# An antibody Fv against Salmonella typhi virulence protein MsgA

The target, MsgA: MFVELVYDKRNVEGLPGAREIILNELTKRVHQLFPDAQVKVKPMQANALNSDCTKTEKERLHRMLEEMFEEADMWLVAE

The starting Fv, numbered sequentially along each chain: VH: QVQLVESGGGVVRPGRSLRLSCAASGFTFSLYRMNWVRQAPGKGLEWVAYIRPKSGIAYYRDSVKGRFTISRDDSKNTLYLQMNSLRTEDTAVYYCARAGNGLEGFLNPEDDKEVWGLGTTVTVSS VL: DIVMTQSPLSLSVTPGEPASISCRSSQSLLEEEGENLLDWYLQKPGHSPQLLIYLASERASGVPDRFSGSGSGTEYTLKISRVEAEDVGVYYCMQHLQYPPTFGQGTKLEIK

Predicted structure:
Amino acid sequence: MFVELVYDKRNVEGLPGAREIILNELTKRVHQLFPDAQVKVKPMQANALNSDCTKTEKERLHRMLEEMFEEADMWLVAE
Amino acid sequence: QVQLVESGGGVVRPGRSLRLSCAASGFTFSLYRMNWVRQAPGKGLEWVAYIRPKSGIAYYRDSVKGRFTISRDDSKNTLYLQMNSLRTEDTAVYYCARAGNGLEGFLNPEDDKEVWGLGTTVTVSS
Amino acid sequence: DIVMTQSPLSLSVTPGEPASISCRSSQSLLEEEGENLLDWYLQKPGHSPQLLIYLASERASGVPDRFSGSGSGTEYTLKISRVEAEDVGVYYCMQHLQYPPTFGQGTKLEIK
Repeated sequence: MFVELVYDKRNVEGLPGAREIILNELTKRVHQLFPDAQVKVKPMQANALNSDCTKTEKERLHRMLEEMFEEADMWLVAE
Repeated sequence: QVQLVESGGGVVRPGRSLRLSCAASGFTFSLYRMNWVRQAPGKGLEWVAYIRPKSGIAYYRDSVKGRFTISRDDSKNTLYLQMNSLRTEDTAVYYCARAGNGLEGFLNPEDDKEVWGLGTTVTVSS
Repeated sequence: DIVMTQSPLSLSVTPGEPASISCRSSQSLLEEEGENLLDWYLQKPGHSPQLLIYLASERASGVPDRFSGSGSGTEYTLKISRVEAEDVGVYYCMQHLQYPPTFGQGTKLEIK
């Protein structure tokens, strides 16, 4: 199983290490649902979620991602 | 429906201040980059400032840096532009614009597009 | 700042005929992931600007297929295959590779 989040880099402009911060948080949360998943992030000027998961797995991913970004103030910060 | 409604424009003398507001509705305001773009009478478009989702980190064009402050109040779904030390060259229609590709935009790509307000007019003249 | 230069600045077209607008940038707009960070806007008389084309060649939602964008690097073109009366307005290219984002001067399209 793989999960790739394509995120708009303009949303995190000026945050040092943003790619690694997002990858680390996404990996943590995805592995709570799918411990063996390969997790990737790709900074672009676009948004996408790419995965080979089933429909029910994708629904679980979507709920987790919604929660993850609603909580962004807590983890999407400079260290 | 996604809506952006600007207010606070007016006629003022050089050196004075104005505060523009942009009331947002129909979307989760805190998840989107927000912009101010202006257009002088009979002239082209000029980007003024933008502010990031959540954090409130802001960027400005050089000609307004130090005089203008963009800010957001996510609890009120409102974007602001505080304009100090106004000059005649600041005379323009000021547009509020929601950038596309918000933080959760991958969940609803069809509802994640750029949106513009109708603008509010600022006239700086002696 | 990245300077955007449009040509022509004014265009008068007979309905049904094609139109072409070019935009040149003072430096390449191609970013490391292979996208050209160039958008086209139309501002109809009395209206706020609307996005037509993003990433040089992608049509925005609801934009008719008679509009097309092309180009790469420093040179970009917007084409209208058959101009209609509703296409009247000012067309802007805009780069968003670097801050500040910058617009071209605009190209006013009129009907003959």

Every structure here was predicted, and every effect came from comparing predictions rather than from measurement.

## The heavy-chain loops and the light-chain edge

The first round changed heavy-chain R to N at position 52 and F to I at position 106. The arginine had hydrogen-bonded to the target backbone at N11 and E13, while the phenylalanine lay against L5, N47, A48, L65 and F69. Our calculations indicated that the pair disfavored complex formation. Asparagine kept only the E13 bond, and isoleucine lost A48 and L65, so shorter reach at either position may have been responsible.

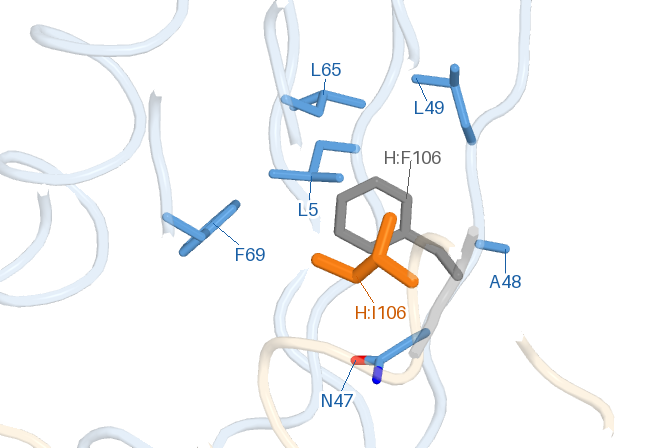
Heavy-chain F to I at position 106 near target L5 and L65, with the old side chain gray, the new orange and target residues blue. Dashes in these pictures mark polar contacts in a single prediction; a bond that most other predictions lack is treated as absent in the text.

Round two changed heavy-chain N to S at position 101, which had bonded to target D8, and E to N at position 104, which had touched E66 and F69. Together they appeared to have no effect on predicted binding. Serine bonded to both D8 and N47, while asparagine only grazed F69. Relief of charge repulsion may have offset the lost packing.

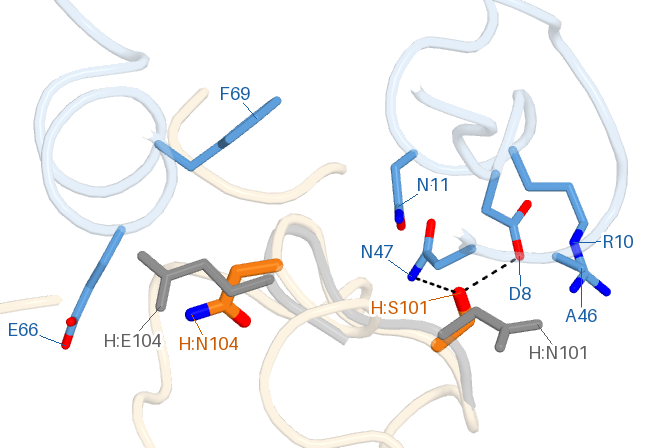
Heavy-chain N to S at position 101 and E to N at position 104, with target D8, N47 and F69.

Next came heavy-chain R to Y at position 52, replacing the arginine beside target N11, V12 and E13. Predicted binding was about the same. Tyrosine rested on E13 without the backbone bonds, but the Fv shifted, and new contacts with target L15, A72 and D73 perhaps compensated.

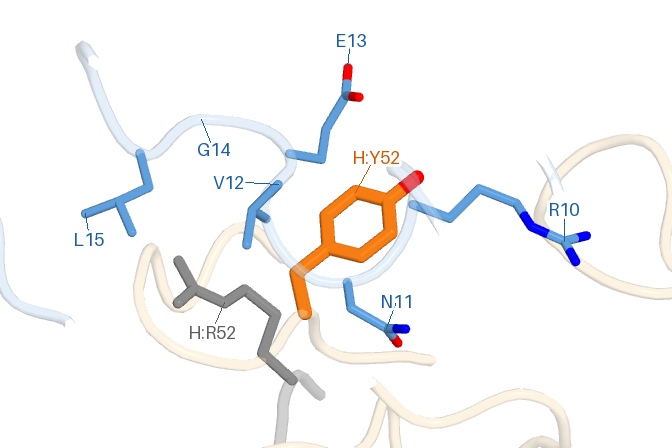
Heavy-chain R to Y at position 52, beside target N11, V12 and E13.

Round four combined heavy-chain E to Y at position 104, against target E66 and F69, with light-chain H to Q at position 96, which had bonded to target R10. Our calculations indicated that this was roughly neutral. Tyrosine bonded to H62 and covered L65, E66 and F69, and glutamine kept the R10 bond. The contacts did not explain why this broader footprint brought no gain.

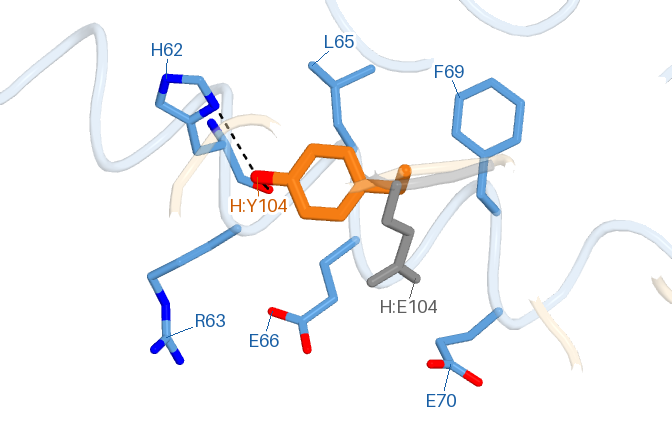
Heavy-chain E to Y at position 104, with target H62, L65, E66 and F69.

Round five changed that same partner of target R10 alone, light-chain H to L at position 96. It appeared to leave modelled binding unchanged. Leucine hardly reached R10, which suggested that the hydrogen bond was dispensable.

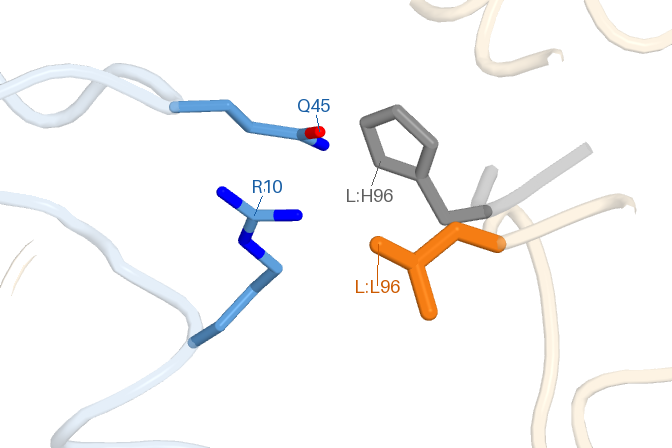
Light-chain H to L at position 96, near target R10 and Q45.

Round six, still on the starting design, made heavy-chain R to Q at position 52, where arginine had bonded to the backbone of target N11 and E13. Predicted binding was stronger, and this became the running best. Glutamine bonded to the backbone of R10 and E13 and nestled against N11, V12 and E13. It probably suited this stretch by offering hydrogen bonds without bringing a positive charge near R10.

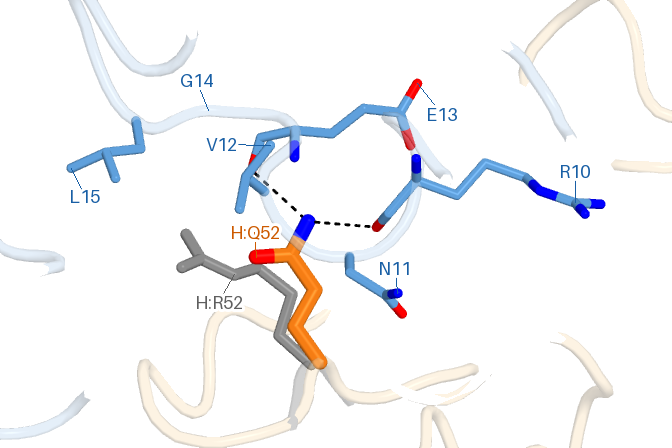
Heavy-chain R to Q at position 52, along target R10 through E13.

## Around the target's K9, R10 and N11

Round seven paired heavy-chain G to R at position 100, previously without a steady contact, with light-chain E to D at position 31, which had formed a salt bridge with target K9. Our calculations indicated that the pair favored complex formation, and both substitutions were carried forward. Aspartate kept the bridge, and arginine bonded to the backbone of target Q45 despite lying near R10. That new anchor may have helped, though neither change was tested alone.

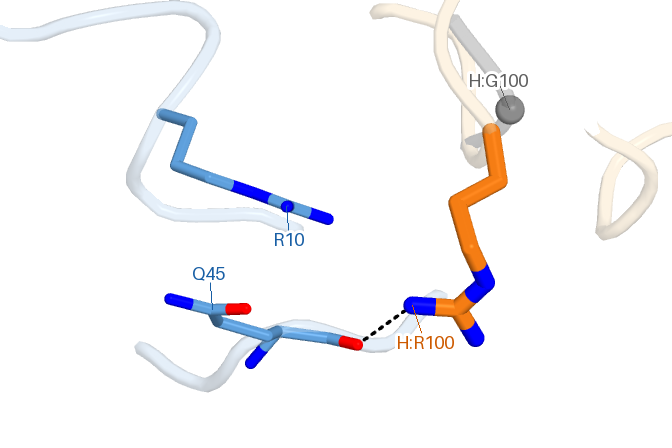
Heavy-chain G to R at position 100, with target R10 and Q45.

Round eight made heavy-chain Y to E at position 50 and Q to R at position 52. Both old residues had bonded to the backbone of target R10, and the glutamine to that of E13 too. The pair appeared to impair predicted binding, even though glutamate formed a salt bridge with R10 and arginine one with E13. Returning a positive charge to the neighborhood of R10, or stripping water from the new charges, may have cost more than the bridges earned.

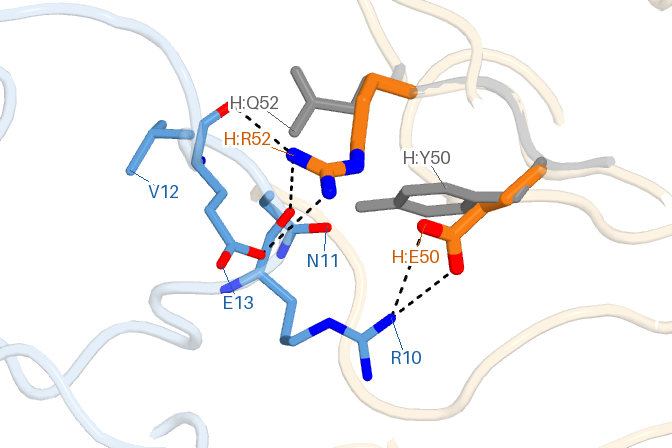
Heavy-chain Y to E at position 50 and Q to R at position 52, with target R10 and E13.

Then came heavy-chain P to L at position 53, against target N11, and E to L at position 104, against E66 and F69. Computed binding was weaker. The leucines kept N11 and F69, but heavy-chain R33 lost its salt bridge, and Y50 and Q52 each lost a bond to the target backbone. Proline may have been holding its loop in shape, although the two effects could not be separated.

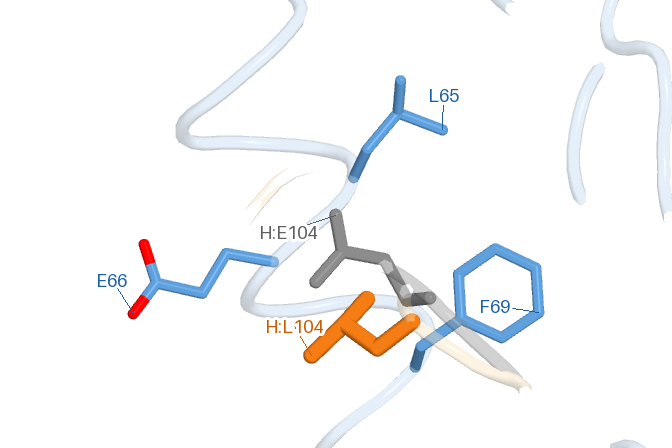
Heavy-chain E to L at position 104, near target L65, E66 and F69.

Round ten made light-chain H to T at position 96, where histidine by then only brushed target R10 and Q45. Our calculations indicated a neutral effect, so the running best stood. Threonine bonded to Q45 through both side chain and backbone, but heavy-chain N101 lost its own bond to that residue, perhaps an even trade.

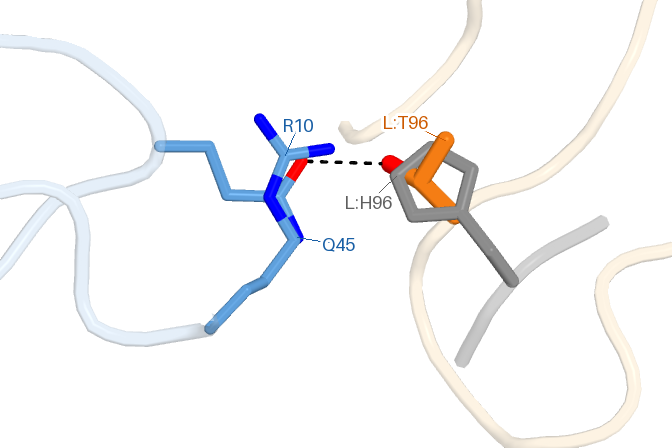
Light-chain H to T at position 96, with target R10 and Q45.

## The helical face around the target's F69

Round eleven changed heavy-chain L to I at position 103, where leucine had touched target N11 and F69. This appeared to impair modelled binding. Isoleucine kept only N11, and nearby loop residues lost packing too. Branching closer to the backbone probably fitted this space less well.

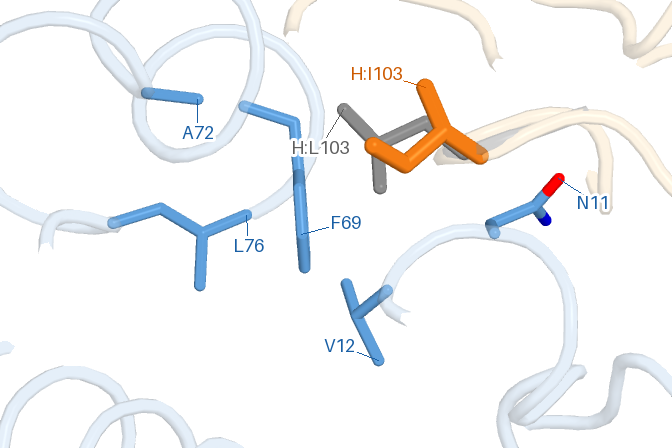
Heavy-chain L to I at position 103, near target N11 and F69.

Round twelve repeated that substitution and added heavy-chain F to I at position 106, whose ring had lain among target L5, A48, L49, H62 and L65. Predicted binding was far weaker than for the running best. Heavy-chain I103 reached both N11 and F69 this time, but I106 met only L5, N47 and A48. The larger drop suggested that the ring's reach from strand to helix mattered.

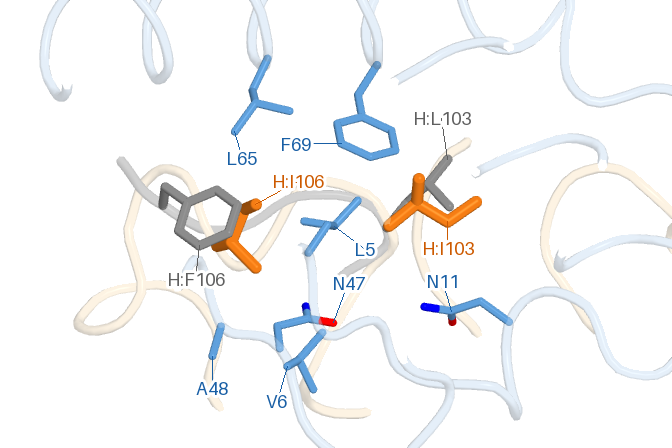
Heavy-chain L to I at position 103 and F to I at position 106, with target L5, N11, L65 and F69.

Next was heavy-chain E to H at position 104, replacing the glutamate against target E66 and F69. Our calculations indicated that it disfavored complex formation. Histidine settled against F69 and E70, while heavy-chain L103 lost both of its contacts. Disturbing that neighbor was a plausible cause.

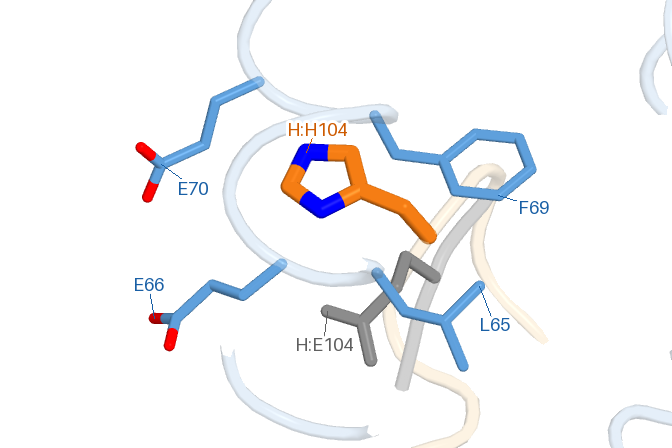
Heavy-chain E to H at position 104, beside target E66, F69 and E70.

Round fourteen made heavy-chain K to V at position 54, where lysine had merely skimmed target F69, E70, A72 and D73. It appeared to improve predicted binding slightly and joined the running best. Valine rested on A72, whose small nonpolar surface probably suited a compact side chain better than a flexible, charged one.

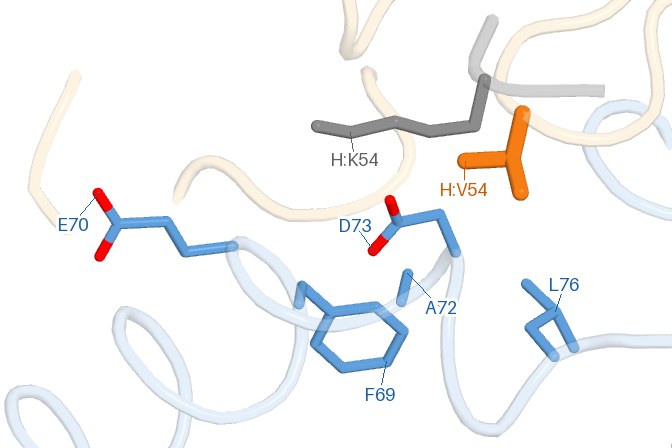
Heavy-chain K to V at position 54, near target A72 and D73.

## The target's Q45 loop and nearby surfaces

Round fifteen combined heavy-chain L to G at position 107 with light-chain H to T at position 96. The leucine had made only glancing contact with target H62, R63 and E66, as had the histidine with R10 and Q45. Computed binding was stronger, and both substitutions were kept. Threonine bonded to Q45, glycine sat loosely near N47 and A48, and heavy-chain F106 gained target Y7 and F69. Since threonine alone had been neutral earlier, glycine may have let the loop settle, by itself or with threonine's help.

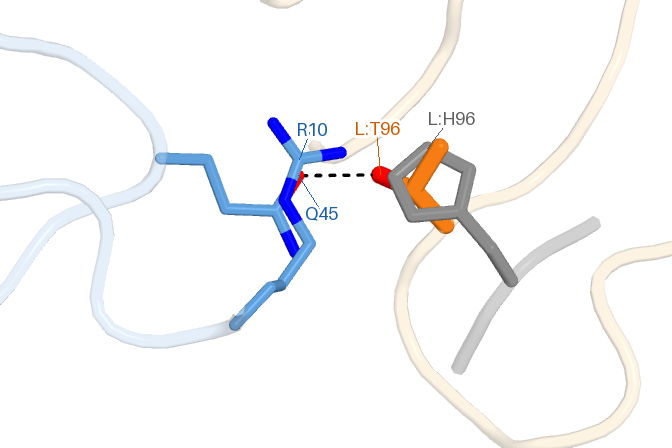
Light-chain H to T at position 96, beside target R10 and Q45.

Round sixteen changed heavy-chain R to T at position 33. Arginine had formed a salt bridge with target D8, bonded to N11 and pressed against R10. Our calculations indicated that the substitution was neutral, and it was not retained. Threonine kept only the N11 bond, so losing the attraction to D8 may have been balanced by ending the repulsion from R10.

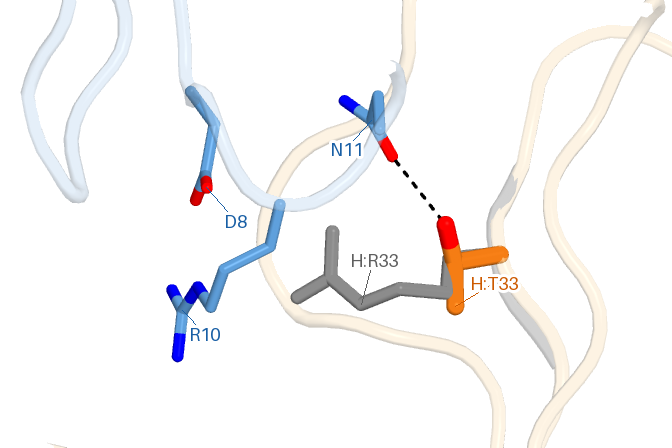
Heavy-chain R to T at position 33, with target D8, R10 and N11.

Round seventeen made heavy-chain P to L at position 53, against target N11, and F to Q at position 106, against L5, Y7, N47, L65 and F69. The pair appeared to impair predicted binding. Leucine still touched N11, while glutamine bonded to the backbone of A48 and L49 but gave up Y7 and F69. Either lost aromatic packing or a loosened grip at heavy-chain Q52, next to the replaced proline, could have accounted for it.

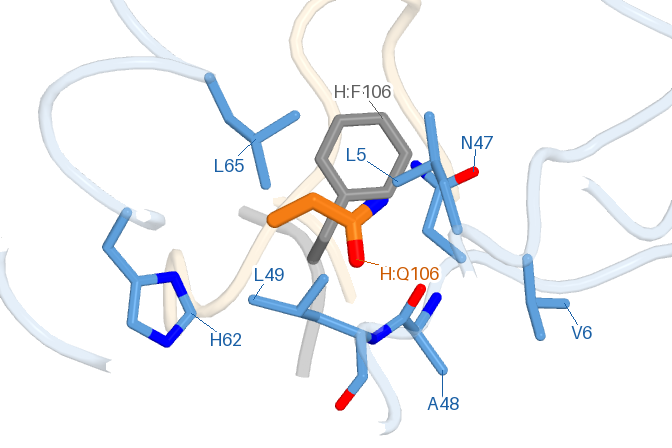
Heavy-chain F to Q at position 106, among target L5, A48, L49 and L65.

## The whole interface

The best design overall came from round fifteen, and its predicted binding was far better than that of the start. It carried heavy-chain Q52, V54, R100 and G107, with light-chain D31 and T96.

Its sequence: VH: QVQLVESGGGVVRPGRSLRLSCAASGFTFSLYRMNWVRQAPGKGLEWVAYIQPVSGIAYYRDSVKGRFTISRDDSKNTLYLQMNSLRTEDTAVYYCARARNGLEGFGNPEDDKEVWGLGTTVTVSS VL: DIVMTQSPLSLSVTPGEPASISCRSSQSLLDEEGENLLDWYLQKPGHSPQLLIYLASERASGVPDRFSGSGSGTEYTLKISRVEAEDVGVYYCMQTLQYPPTFGQGTKLEIK

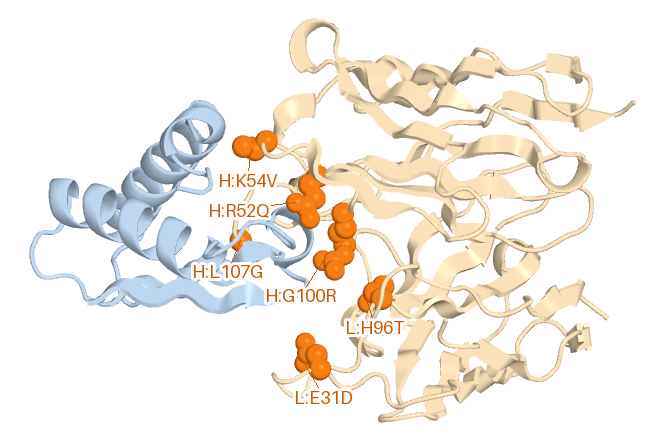
The whole final complex, with the target pale blue, the binder pale orange and side chains that differ from the start as orange spheres.

So what did MsgA want from a binder? On the hydrophobic surface around target L5, L65 and F69, the predictions favored an aromatic ring at heavy-chain 106 and leucine at 103. Along the target backbone from R10 to E13, they favored a neutral, hydrogen-bonding glutamine at heavy-chain 52, probably with proline beside it, and they slightly preferred compact valine at 54 against target A72.

As pairs, they favored heavy-chain R100 reaching target Q45 with light-chain D31 facing target K9, and flexible heavy-chain G107 with polar light-chain T96. Heavy-chain 33 and light-chain 96 tolerated the single substitutions tried.

On the heavy chain, the predictions argued against isoleucine at 103, histidine at 104, and the combinations that removed F106 or P53 or put charges at both 50 and 52. Extra salt bridges and hydrogen bonds did not by themselves ensure better predicted binding.